# A minibinder for the methyltransferase RsmD

A phenylalanine at the end of a strand was the landmark of this site, offering its ring to the binder beside a helix bearing valine, leucine and basic side chains. The target was the 16S rRNA (guanine(966)-N(2))-methyltransferase RsmD from Lentisphaerota, possibly one domain of the full protein. All structures and changes in binding below came from computation, not experiment.

Target sequence: MNIISGVARGIRLEVPNGLSVRPTSVLARKSLFDSIRNFQNFTVVDLFAGSGALGLEAASRGASSVYFFENSKLHSEFLKANIEKVIKSGVAANLKQIKADALEAHKNIPEIAGKIDLIFADPPYNISSEVLDSLLNDDGFSVWAGDALFIFEMPSESSRRPRLENIKLWSIVGKRSFGQSVFIFLKIIS

Starting binder: MTEIEKVIKKMMKEFAEDFKEHFGIEDPKNATEEEIKEFMEKFSEDDLEEIKEEYEEFVKKYQ

The 63-residue binder began with its second helix against that phenylalanine, target Phe178, and its fourth helix alongside target Val26. Each step made substitutions in the binder and was compared with the parent, the best design up to that point.

## Step 1: H22N

Binder His22, in helix 2, hydrogen-bonded to target Ser31 and the Ser177 backbone and rested against target Arg176 and Phe178. H22N brought a large predicted gain and became the parent. Asn22 kept those hydrogen bonds and added one to Arg176. Its compact amide, both donor and acceptor, probably suited this polar spot better than a ring.

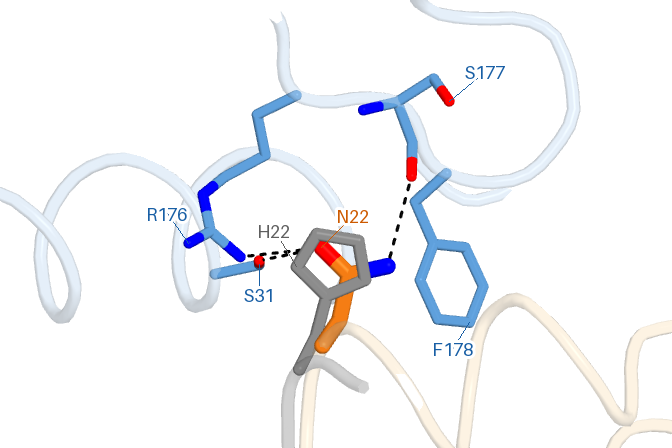
H22N beside target Ser31, Arg176, Ser177 and Phe178, with the old side chain gray, the new one orange and target residues blue. Only one of the repeated predictions is pictured each time, with dashes for its possible hydrogen bonds; the text goes by what most predictions agree on, which may be fewer bonds.

## Step 2: F58Y

F58Y added a hydroxyl to binder Phe58, which lay in helix 4 against target Pro23 and Gln180. Predicted affinity was essentially unchanged, and the parent stayed. Tyr58 only grazed Gln180, suggesting that close packing here contributed little.

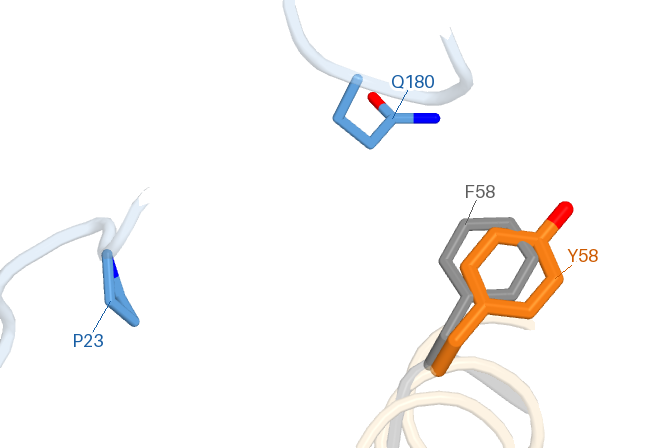
F58Y near target Pro23 and Gln180.

## Step 3: F19Q and E57N

Binder Phe19, in helix 2, touched both target Leu27 and Phe178, while Glu57, in helix 4, had no lasting contact. With F19Q and E57N, predicted affinity was far lower, and the complex could not be modelled reliably. Putting a polar amide between hydrophobic target residues was the likelier cause, though neither substitution was tried alone.

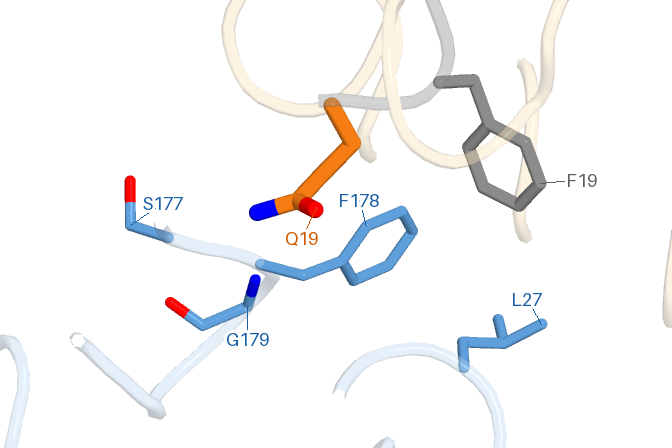
F19Q laid onto the parent's pose, with target Leu27, Ser177, Phe178 and Gly179.

## Step 4: E54Q

Binder Glu54, in helix 4, hydrogen-bonded to target Ser25 and the backbone of Ser25 and Val26. Removing its charge with E54Q gave a predicted loss. Gln54 merely brushed those residues and made none of the bonds. Backbone NH groups at the start of a helix attract carboxylates, which may explain why a neutral amide did less well.

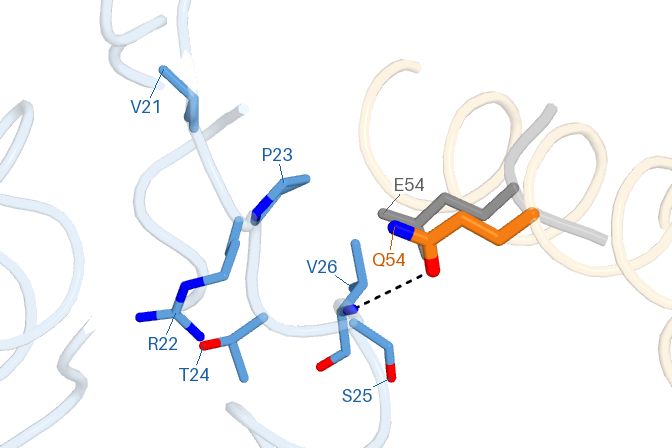
E54Q beside the target stretch from Val21 to Val26.

## Step 5: K42R and Y62N

K42R changed binder Lys42, in helix 3, which skimmed target Lys30. Y62N changed Tyr62, near the end of helix 4, which skimmed target Gln180. Predicted affinity was higher, and both substitutions were carried forward. Arg42 remained just within reach of Lys30, and Asn62 made no persistent contact, so the contacts did not explain the gain.

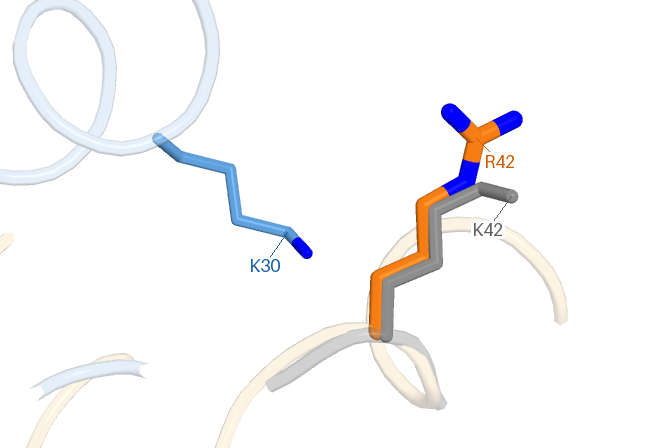
K42R next to target Lys30.

## Step 6: D18I

Binder Asp18, in helix 2, leaned on target Phe178 and hydrogen-bonded to the Gly179 backbone. The result of D18I was a large predicted loss. Ile18 touched target Thr24 and Phe178 but could not make the hydrogen bond, and binder Phe19 and Phe23 lost contact with Phe178. New contacts elsewhere, including binder Phe15 with target Pro23, did not compensate. The aspartate may have held helix 2 in register with the target strand.

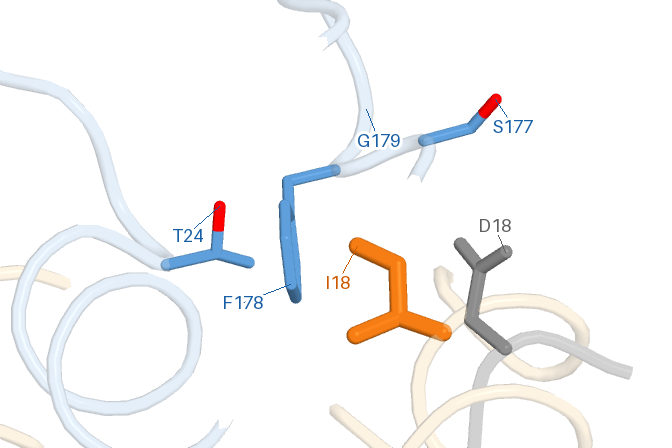
D18I among target Thr24, Ser177, Phe178 and Gly179.

## Step 7: D18G and F58I

D18G removed the binder side chain that met target Phe178 and Gly179, while F58I replaced the ring lying against target Gln180. Predicted affinity fell sharply. Gly18 scarcely reached Phe178, and Ile58 had no stable contact. The missing Gly179 hydrogen bond and glycine's poor helix propensity could both have mattered, as could the lost ring.

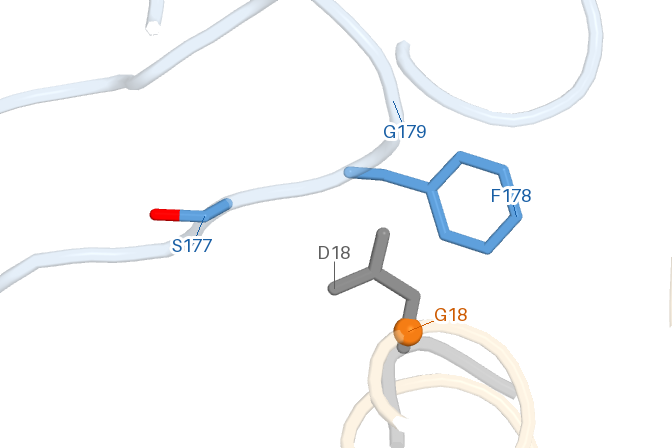
D18G beside target Ser177, Phe178 and Gly179.

## Step 8: E21I, F39L, S44N and N62L

This step combined E21I, F39L, S44N and N62L. Binder Glu21 grazed target Arg176, and Phe39, in helix 3, sat against target Leu27. Loop residue Ser44 and Asn62 had no regular partners.

The set produced a large predicted loss. Leu39 no longer held Leu27, although binder Met11 now touched it. Ile21 still grazed Arg176, Asn44 brushed target Ile3, Arg9 and Gly10, and Leu62 stayed clear. Thinner cover over Leu27 was a plausible but unisolated cause.

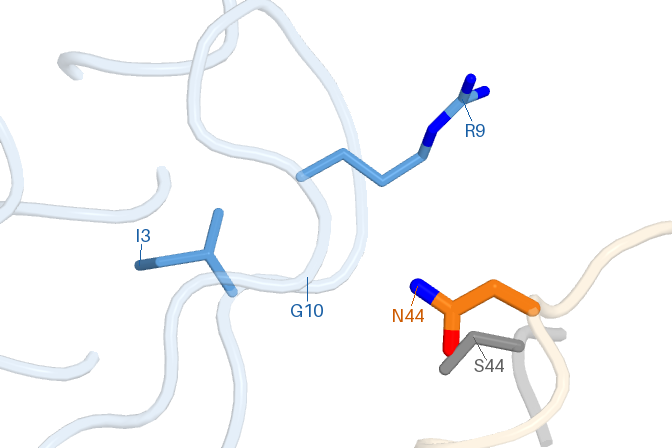
S44N near target Ile3, Arg9 and Gly10.

## Step 9: D18Y and E50L

D18Y replaced the binder's link to the target Gly179 backbone. E50L replaced Glu50, in helix 4, which hydrogen-bonded to target Asn2, touched Val26 and formed a salt bridge with Arg29. Predicted affinity was much lower, and no dependable binding arrangement emerged. Losing polar anchors on separate helices probably left the binder poorly positioned.

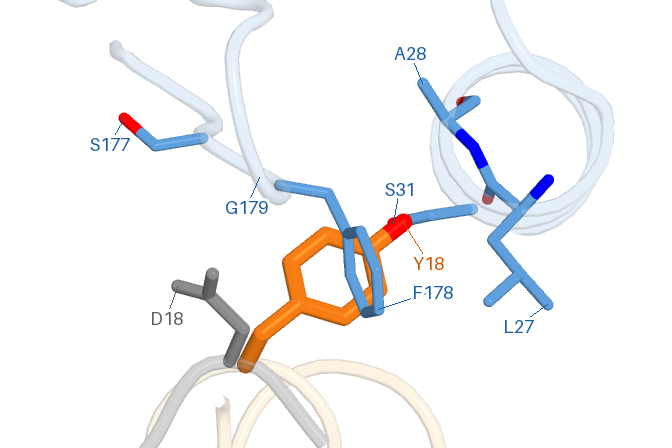
D18Y laid onto the parent's pose, with target Leu27, Ser31, Phe178 and Gly179.

## Step 10: D18S and D46E

D18S put a small hydroxyl side chain where binder Asp18 met target Phe178 and Gly179. D46E lengthened Asp46, in helix 4, which lightly touched target Asn2. A predicted loss followed, milder than with the earlier replacements of Asp18.

Ser18 kept both the Phe178 contact and the Gly179 hydrogen bond, which probably limited the damage. Glu46 still only skimmed Asn2, and among other shifts, binder Phe58 left target Gln180. A neutral hydroxyl may have been a weaker partner for the backbone than a carboxylate.

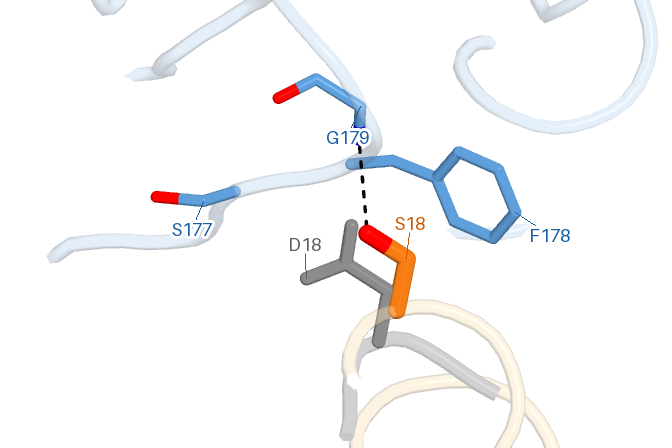
D18S with target Ser177, Phe178 and Gly179.

## Step 11: D18F, F43Y, D47Q and E50Q

D18F and E50Q removed the binder carboxylates facing target Gly179 and Arg29. F43Y altered a loop residue nestled against target Val26, Leu27 and Lys30, and D47Q a helix 4 residue touching Val26. The predicted loss was large, and the binder's placement became uncertain. The lost carboxylates were reasonable suspects, but blame could not be divided among the substitutions.

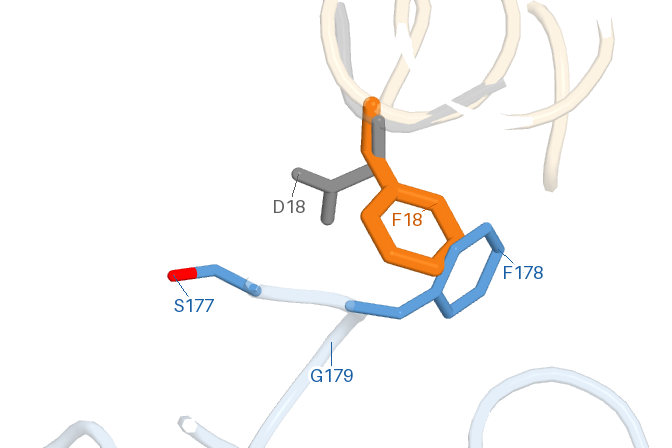
D18F laid onto the parent's pose, beside target Ser177, Phe178 and Gly179.

## Step 12: D18M and F23W

Binder Phe23, in helix 2, lay against target Leu27, Ser31 and Phe178. F23W enlarged it, while D18M replaced the aspartate bonded to target Gly179. Predicted affinity dropped steeply.

Met18 touched target Thr24, Leu27 and Phe178 without the hydrogen bond. Trp23 met target Leu27, Lys30 and Ser31 but not Phe178. Binder Phe19 also left Phe178, and Asn22 let go of Ser31. The added bulk may have pushed helix 2 out of position.

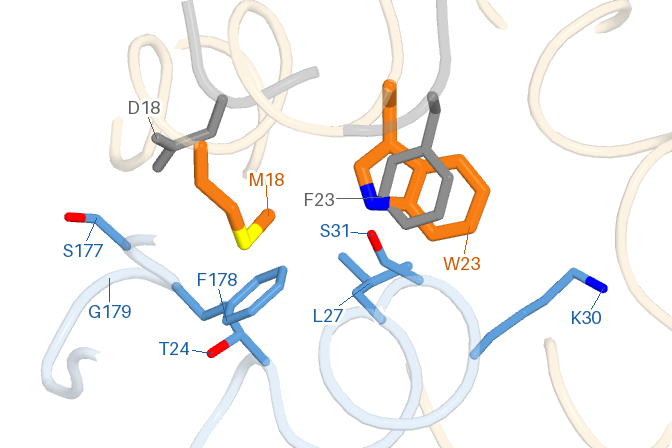
F23W and D18M among target Thr24, Leu27, Lys30, Ser31, Phe178 and Gly179.

## Step 13: D18I and F23I

D18I and F23I placed isoleucine at binder positions that both touched target Phe178. This gave a large predicted loss and no trustworthy model of the complex. D18I had been similarly costly alone, so the result said little about Ile23.

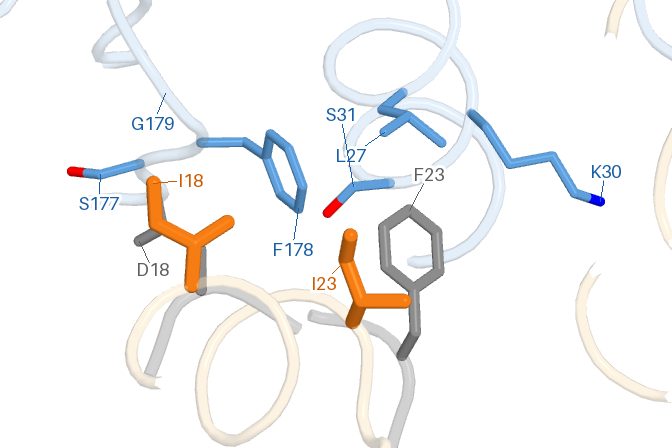
F23I and D18I laid onto the parent's pose, with target Leu27, Ser31, Phe178 and Gly179.

## Step 14: D18S, R42K, F43Q and F58P

D18S changed the binder's partner for target Gly179, and R42K restored the lysine near target Lys30. F43Q replaced the ring over target Val26 and Leu27, and F58P the ring against Gln180. Predicted affinity was far lower, with no convincing docked structure. Ser18 had accompanied a milder loss in step 10, so a polar residue at 43 or a helix-breaking proline at 58 probably added to the cost.

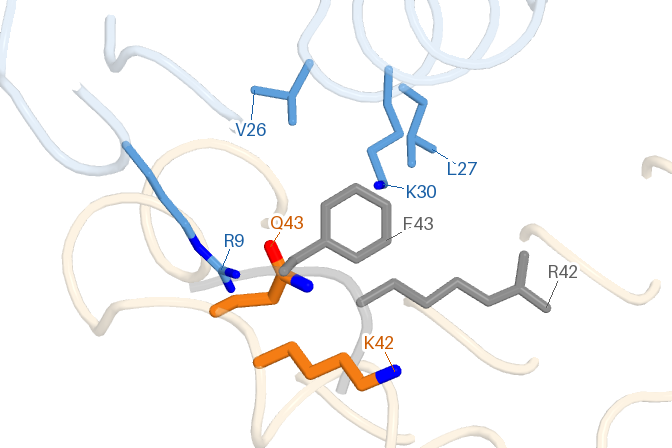
F43Q and R42K laid onto the parent's pose, near target Arg9, Val26, Leu27 and Lys30.

## Step 15: E50K

E50K reversed the charge of binder Glu50, which engaged target Asn2, Val26 and Arg29. On its own, it caused a large predicted loss. Lys50 kept the Val26 contact but neither the hydrogen bond nor the salt bridge. The carboxylate thus appeared to matter more than the packing, and a positive charge was probably unwelcome beside Arg29.

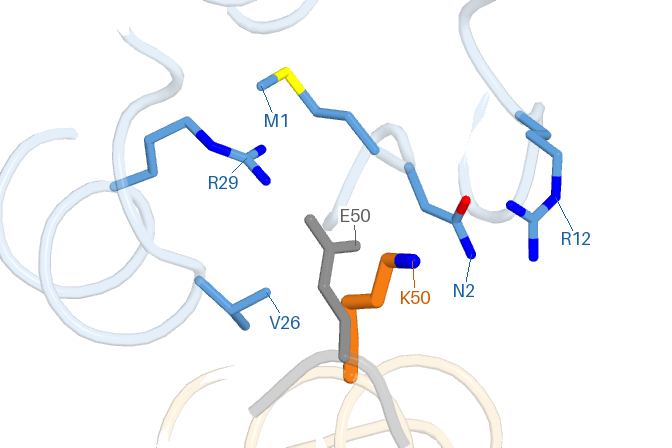
E50K near target Met1, Asn2, Arg12, Val26 and Arg29.

## Step 16: F23W and D47T

F23W enlarged the binder ring adjoining target Leu27, Ser31 and Phe178, and D47T changed the aspartate touching target Val26. Predicted affinity was much lower, and the binding geometry was unresolved. Tryptophan had now accompanied a large predicted loss with and without Asp18, hinting at a poor fit, although it was never tried alone.

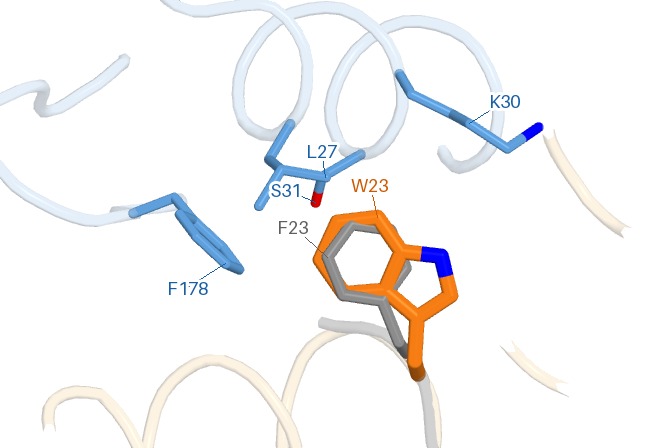
F23W with target Leu27, Lys30, Ser31 and Phe178.

## Step 17: F23N

F23N put a small amide in place of the binder ring spanning target Leu27 and Phe178. The predicted loss was large, leaving no reliable placement from which to read contacts. Asparagine presumably could not cover those hydrophobic side chains. Together with the tryptophan and isoleucine variants, this suggested a space closely matched to phenylalanine.

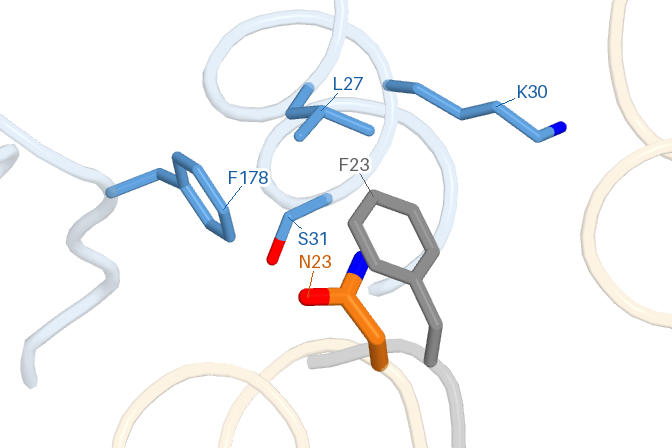
F23N with target Leu27, Lys30, Ser31 and Phe178.

## Step 18: S44T, D46G, F58Y and K61E

S44T and K61E changed binder Ser44, in a loop, and Lys61, in helix 4, neither of which had a lasting contact in the parent. D46G and F58Y changed Asp46, which grazed target Asn2, and Phe58, which rested on target Gln180.

Predicted affinity was higher, and this variant became the parent. Glu61 formed a salt bridge with target Arg22, and Thr44 settled against target Arg9. Gly46 and Tyr58 kept the contacts of their predecessors. F58Y had been neutral in step 2, making the new contacts likelier contributors, though neither was isolated.

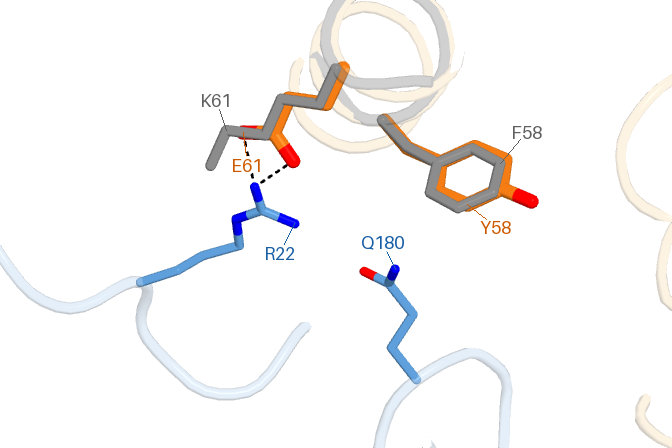
F58Y and K61E beside target Arg22 and Gln180.

## The resulting design

The best design overall carried H22N, K42R, S44T, D46G, F58Y, K61E and Y62N. Its predicted affinity was far higher than that of the starting binder, and its interface was modelled with confidence.

Final binder: MTEIEKVIKKMMKEFAEDFKENFGIEDPKNATEEEIKEFMERFTEGDLEEIKEEYEEYVKENQ

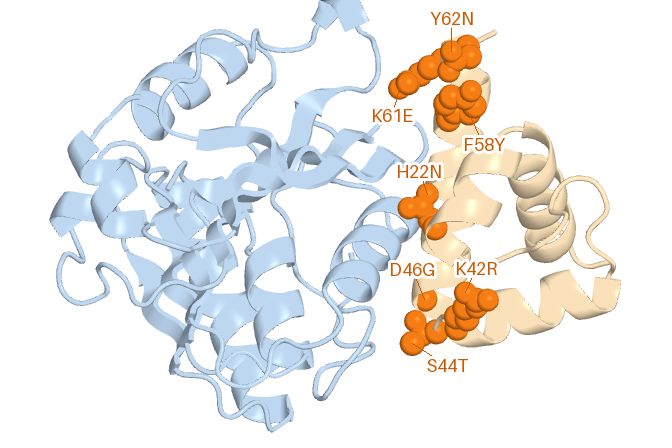
The whole final complex, with the target pale blue, the binder pale orange and side chains that differ from the start as orange spheres.

## What the predictions favored

The predictions favored an aromatic core, with binder Phe19 and Phe23 spanning target Leu27 and Phe178, Phe39 against Leu27, and Phe43 over Val26 and Leu27. Only Phe23 was tested alone, but every variant that altered one of these rings had much lower predicted affinity.

Around that core, they favored well-placed polar groups: binder Asp18 for the target Gly179 backbone, Asn22 for target Ser31, Arg176 and Ser177, Glu50 for target Arg29, and Glu54 for the start of the target helix at Ser25 and Val26. Binder Glu61 facing target Arg22 and Thr44 against target Arg9 were promising but less certain, and position 58 accepted phenylalanine or tyrosine.

The changes to avoid, by these predictions, were hydrophobic residues or glycine at binder position 18, loss of the negative charge at 50 or 54, and polar or oversized replacements for the core rings.